# Side-chain swaps in an antibody against glutamate decarboxylase

How does an antibody grip a surface where acidic side chains, greasy patches and exposed backbone lie side by side? Burying hydrocarbon is favorable, but every polar group that loses its water needs a new partner. This site on glutamate decarboxylase from Desulfitobacterium poses that problem.

The target, possibly one domain of the enzyme: MWTVIYIAPNKAIAEKYKKALSEEGMLVQLRPIGSAHLGDHASVEILVPESEAEEAHEIITSYMGS

The starting antibody Fv: VH: EVQLVQSGAEVKKPGESLKISCKGSGYTDDLYWIGWVRQMPGKGLEWMGIISMLKSKTRYSPSFQGQVTISADKSITTAYLQWSSLKASDTAMYYCARADDNYYFEYWGQGTLVTVSS VL: DIVMTQTPLSSPVTLGQPASISCRSSQSLTDSGDFDLLSWLQQRPGQPPRLLIYDASNRASGVPDRFSGSGAGTDFTLKISRVEAEDVGVYYCMQFFSTLYTFGGGTKVEIK

The predicted pose of the binder on its target:
Amino acid sequence: MWTVIYIAPNKAIAEKYKKALSEEGMLVQLRPIGSAHLGDHASVEILVPESEAEEAHEIITSYMGS
Amino acid sequence: EVQLVQSGAEVKKPGESLKISCKGSGYTDDLYWIGWVRQMPGKGLEWMGIISMLKSKTRYSPSFQGQVTISADKSITTAYLQWSSLKASDTAMYYCARADDNYYFEYWGQGTLVTVSS
Amino acid sequence: DIVMTQTPLSSPVTLGQPASISCRSSQSLTDSGDFDLLSWLQQRPGQPPRLLIYDASNRASGVPDRFSGSGAGTDFTLKISRVEAEDVGVYYCMQFFSTLYTFGGGTKVEIK
Repeated sequence: MWTVIYIAPNKAIAEKYKKALSEEGMLVQLRPIGSAHLGDHASVEILVPESEAEEAHEIITSYMGS
Repeated sequence: EVQLVQSGAEVKKPGESLKISCKGSGYTDDLYWIGWVRQMPGKGLEWMGIISMLKSKTRYSPSFQGQVTISADKSITTAYLQWSSLKASDTAMYYCARADDNYYFEYWGQGTLVTVSS
Repeated sequence: DIVMTQTPLSSPVTLGQPASISCRSSQSLTDSGDFDLLSWLQQRPGQPPRLLIYDASNRASGVPDRFSGSGAGTDFTLKISRVEAEDVGVYYCMQFFSTLYTFGGGTKVEIK
């Protein structure tokens, strides 16, 4: 089961987080929120497997806290 | 021109060990996954597991957890599937397949036929 | 685990006629959650599988437009508008949900 671990404000930030998580071997999906007309400006849910959510949070904190 | 080349066919006896390989070429990025898929004679496809090549992190299908080992050597772009003790029921075609971060198996190896007979 | 059920098991078709293959998931891959991770694979006799359709409806590179995918929720369909001799083989649906790849049982397309 996939669970949301973060909601990025736009596609560019979501892709940055996805890349960081993927480079640590995580499985990651992105799901835009809202109208398709928002395109790259839509908020984006970042999802990982539920069993890996804690590891994913640690990775995000490590890469984004600087 | 991504290509996956698998090691050659194997004929083994029950109880023997085996390690088969899947060597990739034509990659422009090191962020990818290799999956292993079994096809028993006359049967459908079964996913066995997947490995992140960059980090060597593996995930197994519940049906194959503890039955096989999936590993990788990133320096030679090669993934492995390994049995410590083969059974006759392991007789099958084994495919490797490559996915990027979209997780579609876009590229497939030619298959490795493993025959285990007493 | 998600079970993918394909029907029919075998689809004998006259050349030039359409074929339709159904795939049903044991869980809804609905509006929030399928993430378009449903794929169709083609396996010609003696060959490895080949990606045919990704994201439920998008043709992979080099796939003829006589192949189309559709569906939502628990029900997905692969159609071949006009079957050609080269389309003989077994077709599998595949999904990636909850960290596991799951295949349908396969549908054999053959010429009668």

HC and LC mark the antibody's heavy and light chains, each numbered sequentially, and residues without a prefix belong to the target. All structures and binding effects here are computed rather than measured, so they may be mistaken. Each mutant is compared with the baseline, the best design so far.

## HC W33Y

Can tyrosine stand in for tryptophan in CDR-H1? The modelled interface deteriorates. HC W33 lies against S22 and L27, whereas tyrosine trades that packing for a hydrogen bond to the M26 backbone. The broader ring is probably worth more than the new bond.

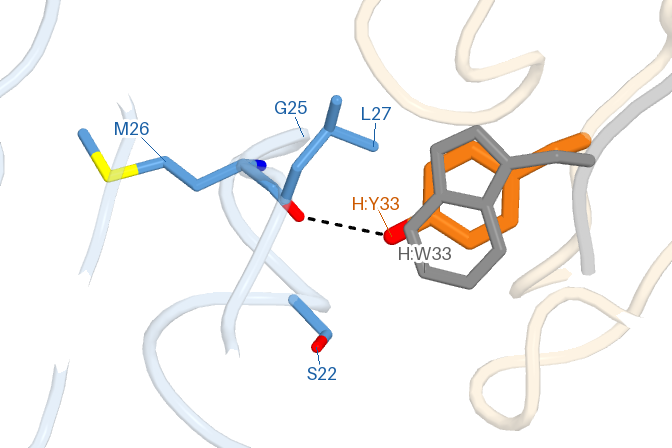
HC W33Y, with the old side chain gray, the new one orange, and target residues S22, G25, M26 and L27 blue. Here and below, any dashes link polar atoms that lie close in one sampled model; the discussion ignores those that don't recur across predictions.

## LC F96L

What happens when leucine replaces a phenylalanine in CDR-L3? This mutant is far inferior by the score. The ring rests on W2 and L27, and with leucine the complex cannot be placed reliably. Being hydrophobic is apparently not enough here.

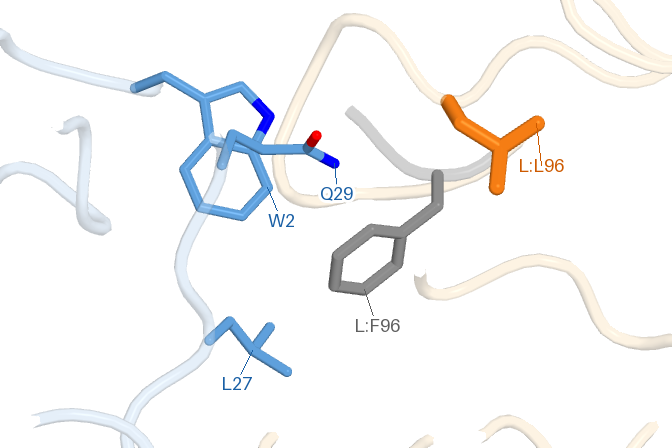
LC F96L beside W2, L27 and Q29.

## HC R59G

What if a CDR-H2 arginine loses its side chain? The modelled interface deteriorates. HC R59 forms a salt bridge with E52, hydrogen-bonds to the G25 backbone and leans on L27. Glycine keeps no lasting contact, which likely explains the decline.

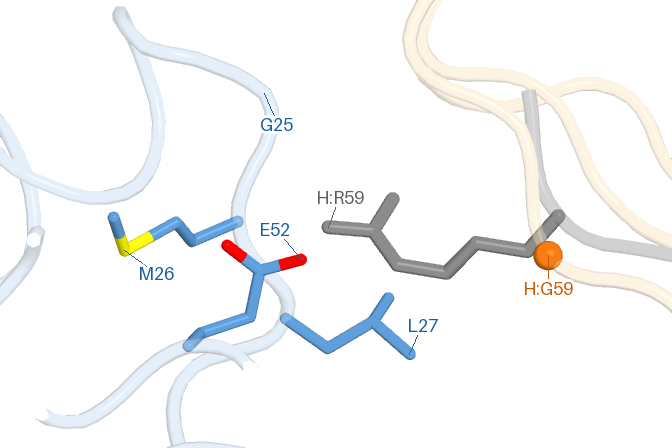
HC R59G with G25, M26, L27 and E52.

## HC Y103G

How does glycine fare in CDR-H3? It is far inferior by the score. HC Y103 covers L27 and hydrogen-bonds to the V28 backbone, while the mutant yields no trustworthy arrangement. Lost nonpolar bulk and a looser loop are plausible causes.

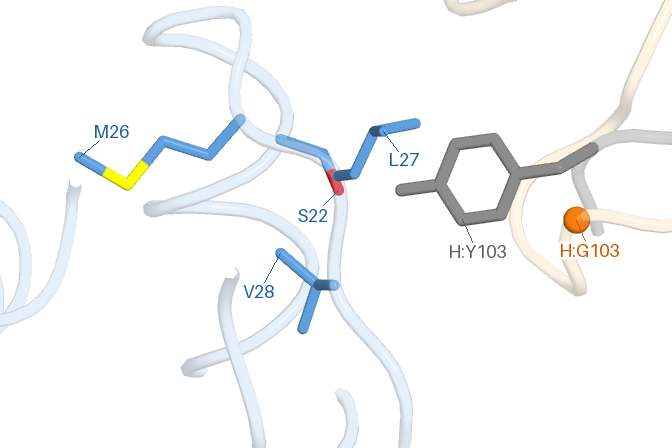
HC Y103G near S22, M26, L27 and V28.

## HC D101Q

Does a longer, neutral side chain make a difference elsewhere in CDR-H3? The mutant is about level by the score, so aspartate stays. Glutamine retains the backbone hydrogen bond to K18, moves its packing from K18 to S22 and hydrogen-bonds to that serine. The exchanges seem to cancel.

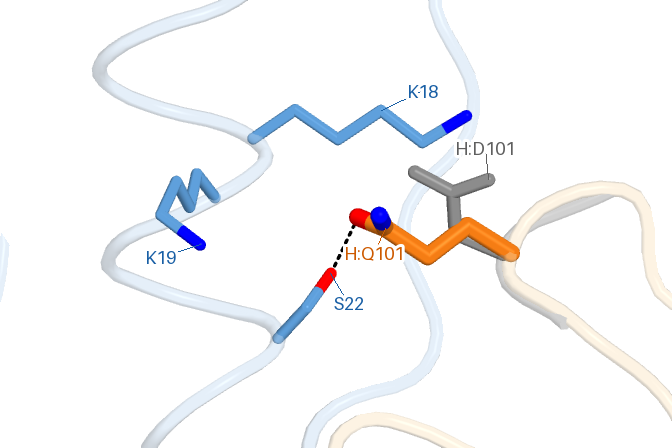
HC D101Q alongside K18, K19 and S22.

## HC S52Y

What does a ring do in place of a small CDR-H2 serine? The modelled interface deteriorates. HC S52 only grazes G25, while tyrosine presses on S22 and G25 and hydrogen-bonds to the S22 backbone. However, HC W33 loses S22, HC L54 loses E23, and HC K55 loses its salt bridge to E24. The ring probably crowds its neighbors out.

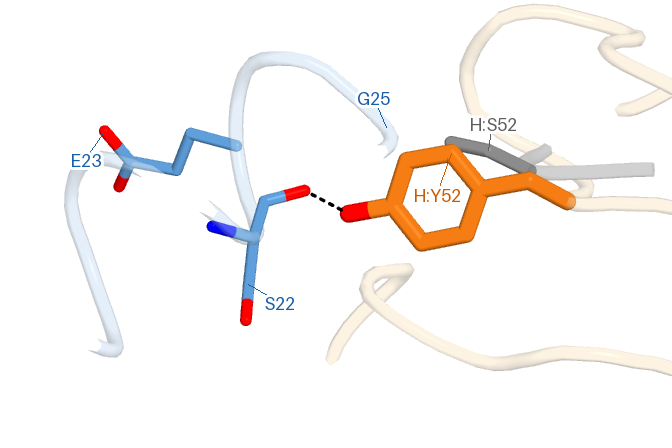
HC S52Y with S22, E23 and G25.

## HC Y103E

Would an acid suit the CDR-H3 tyrosine's position? By the score, glutamate is greatly inferior. Tyrosine's contacts with L27 and V28 give way to an uncertain placement. A carboxylate is costly to bury, and these partly nonpolar surroundings may offer little compensation.

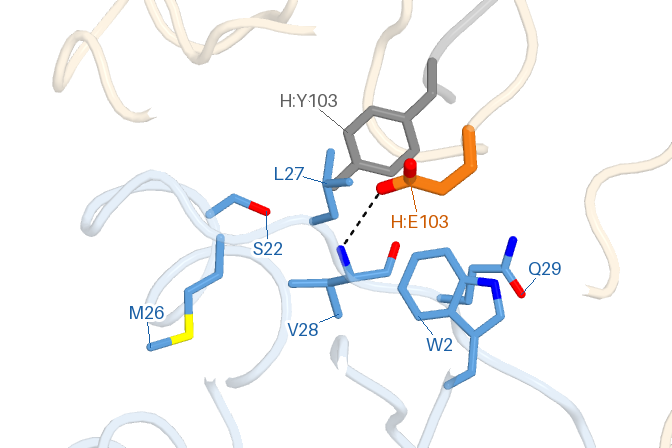
HC Y103E among W2, S22, M26, L27, V28 and Q29.

## HC R59Y

And if tyrosine replaces the CDR-H2 arginine? The modelled interface improves, and this mutant becomes the baseline. The salt bridge to E52 becomes a hydrogen bond, the backbone partner shifts from G25 to L27, and packing spreads from L27 to P49 and E52. A ring with a polar tip seems well matched to this mixed patch.

Elsewhere, HC K57 gains packing against M26 and E52 and the LC F97 backbone bonds to Q29, although HC K55 loses its salt bridge to E24.

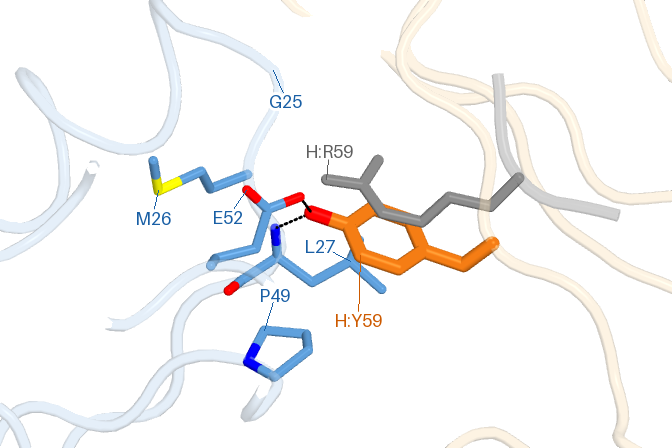
HC R59Y beside G25, M26, L27, P49 and E52.

## HC W33L

Could leucine do the job of the CDR-H1 tryptophan? The modelled interface deteriorates sharply. Where the indole spans S22 and L27, leucine gives no dependable structure to inspect. Together with the tyrosine result, this suggests a need for a large, flat side chain.

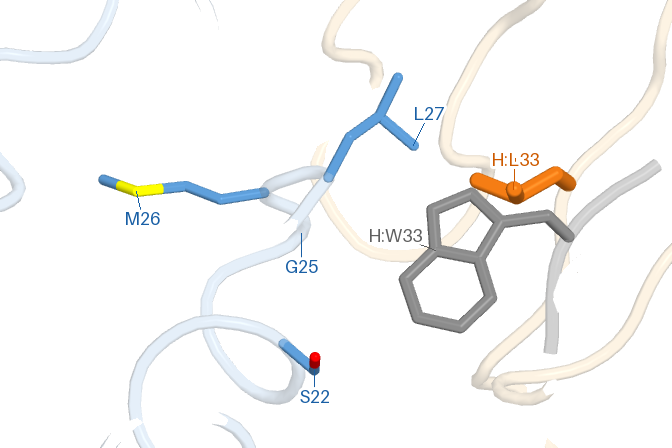
HC W33L with S22, G25, M26 and L27.

## HC K57R

Does exchanging one positive residue for another matter in CDR-H2? Arginine is superior by the score and joins HC Y59 in the baseline. It preserves lysine's salt bridges to E52 and E55 and its packing against G25, M26 and E52, and adds a hydrogen bond to the E24 backbone. Its broad guanidinium group can probably serve more partners at once.

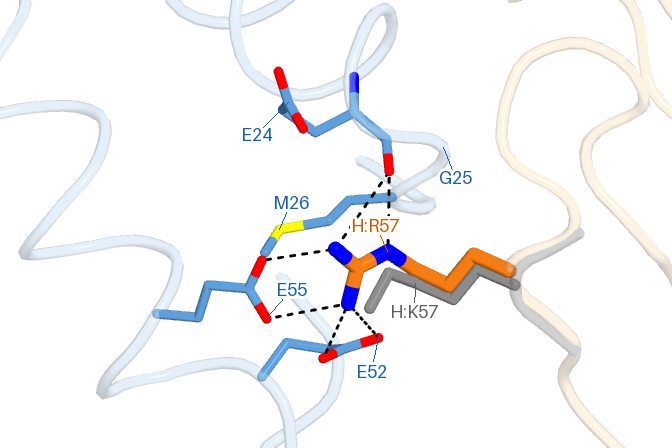
HC K57R near E24, G25, M26, E52 and E55.

## LC F96S

What follows when the CDR-L3 phenylalanine becomes small and polar? The result is far inferior by the score. In this baseline LC F96 touches W2 and bonds through its backbone to Q29, but serine holds neither steadily.

Contacts also shift elsewhere: HC L31 moves from S22 to K19, LC S32 moves from P32 to V44, and W2 loses its bond to LC F97 while meeting LC T99. The ring may help set the whole antibody's orientation.

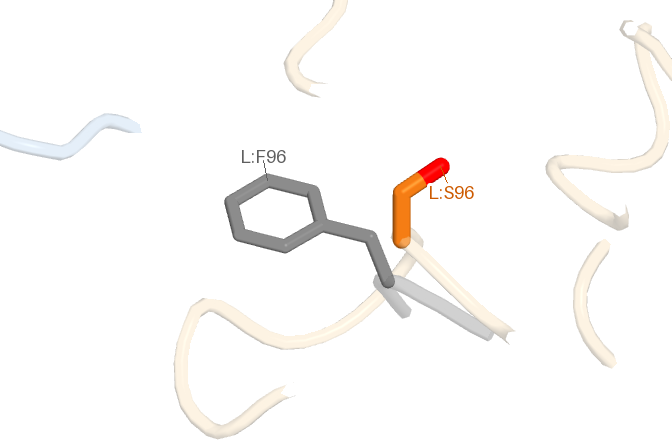
LC F96S, with the old binder laid onto the new pose and no target residue near enough to draw.

## HC I50V

What is the effect of trimming one carbon from a CDR-H2 isoleucine? The modelled interface deteriorates. Both isoleucine and valine touch L27, so the contacts alone do not explain the difference.

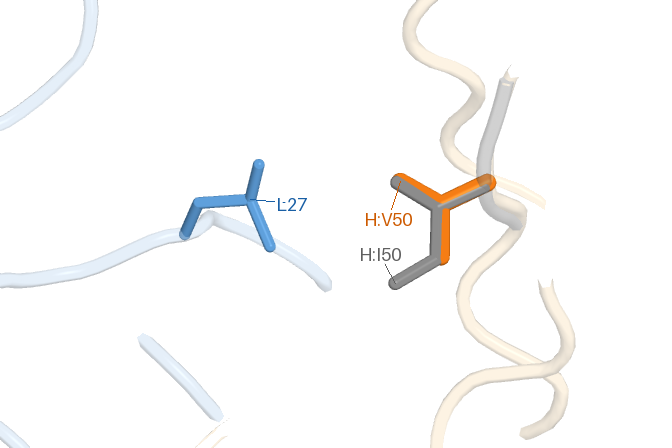
HC I50V next to L27.

## HC Y103L

How does leucine compare with the CDR-H3 tyrosine? The modelled interface improves, and the swap enters the baseline. Leucine gives up L27 and the V28 backbone bond to settle against W2. HC W33 gains G25, and LC L37 gains Q29. LC F96 exchanges its packing on W2 for a backbone bond to it, while LC F97 loses its bond to W2 and LC S32 its bond to P32.

Given the glycine and glutamate results, nonpolar bulk appears to matter more here than tyrosine's hydroxyl.

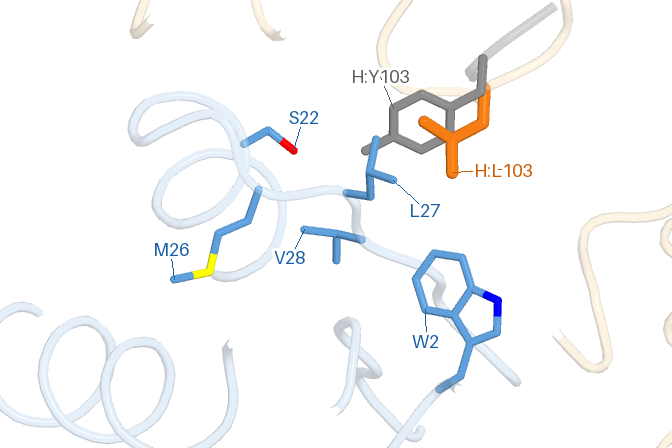
HC Y103L among W2, S22, M26, L27 and V28.

## HC R57N

Can a neutral amide take over from the new CDR-H2 arginine? Asparagine proves inferior by the score. It keeps the E24 backbone bond and G25 contact and hydrogen-bonds to E52, but forfeits the salt bridges and the packing against M26 and E52. HC W33 also loses G25, while LC S32 gains a bond to the G34 backbone. Charge and reach probably both count.

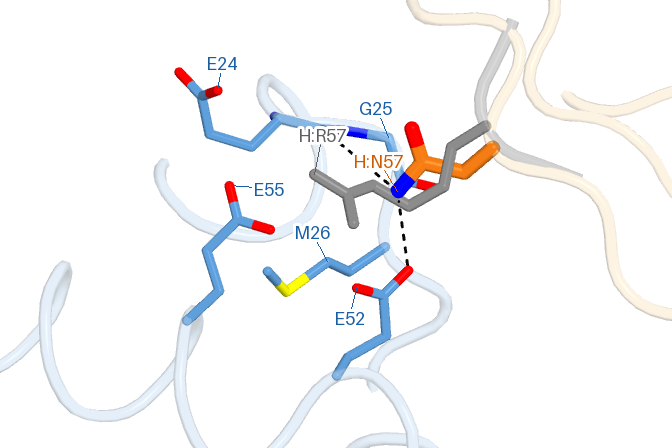
HC R57N with E24, G25, M26, E52 and E55.

## HC S52F

What about phenylalanine at the CDR-H2 serine? The modelled interface deteriorates severely. HC S52 now nestles against G25, and the mutant has no credible docking. As with tyrosine, there is probably too little room for a ring.

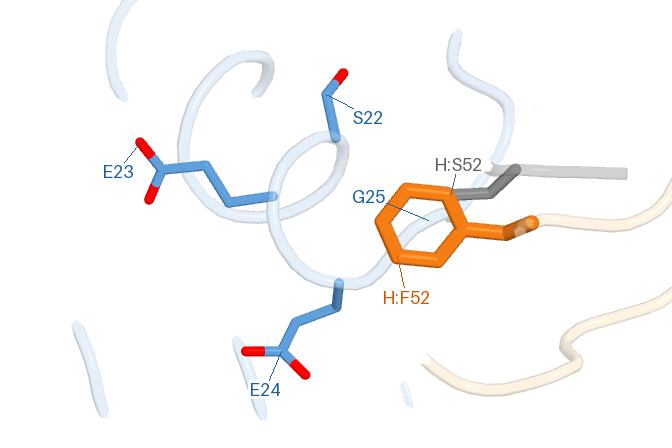
HC S52F beside S22, E23, E24 and G25.

## What this target wants

The best design carries HC K57R/R59Y/Y103L. It is far superior to the start by the score, and its interface is predicted with confidence.

Its sequence: VH: EVQLVQSGAEVKKPGESLKISCKGSGYTDDLYWIGWVRQMPGKGLEWMGIISMLKSRTYYSPSFQGQVTISADKSITTAYLQWSSLKASDTAMYYCARADDNLYFEYWGQGTLVTVSS VL: DIVMTQTPLSSPVTLGQPASISCRSSQSLTDSGDFDLLSWLQQRPGQPPRLLIYDASNRASGVPDRFSGSGAGTDFTLKISRVEAEDVGVYYCMQFFSTLYTFGGGTKVEIK

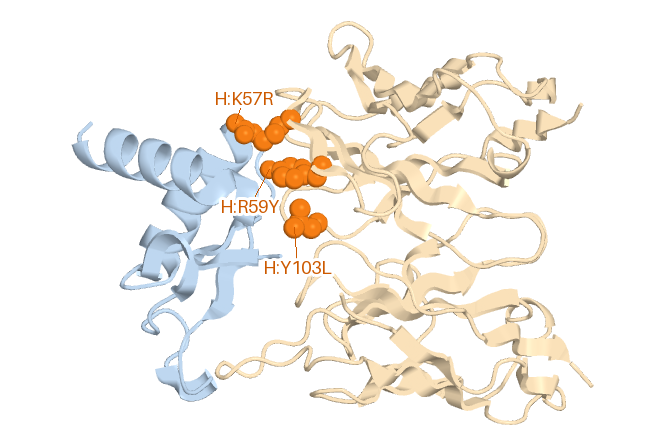
The final complex, with the target pale blue, the binder pale orange and the side chains that differ from the start as orange spheres.

The predictions favor a hydrophobic cover over L27 and W2. HC W33, HC I50, HC Y59 and LC L100 surround L27, while HC L103 and LC L100 meet W2. At the acidic edge, they favor a long positive side chain, as in HC R57, reaching E52 and E55, beside a ring that both packs and hydrogen-bonds, as in HC Y59. The CDR-L3 backbone adds bonds to W2, Q29 and R31, and LC F96 is preferred to leucine or serine even though its final contacts run through the backbone.

The models disfavor shrinking HC W33 or HC I50, stripping the side chain from HC position 59, shortening and neutralizing HC R57, and placing glycine or an acid at HC position 103. They also favor keeping HC S52 small, since a new contact there can cost its neighbors theirs.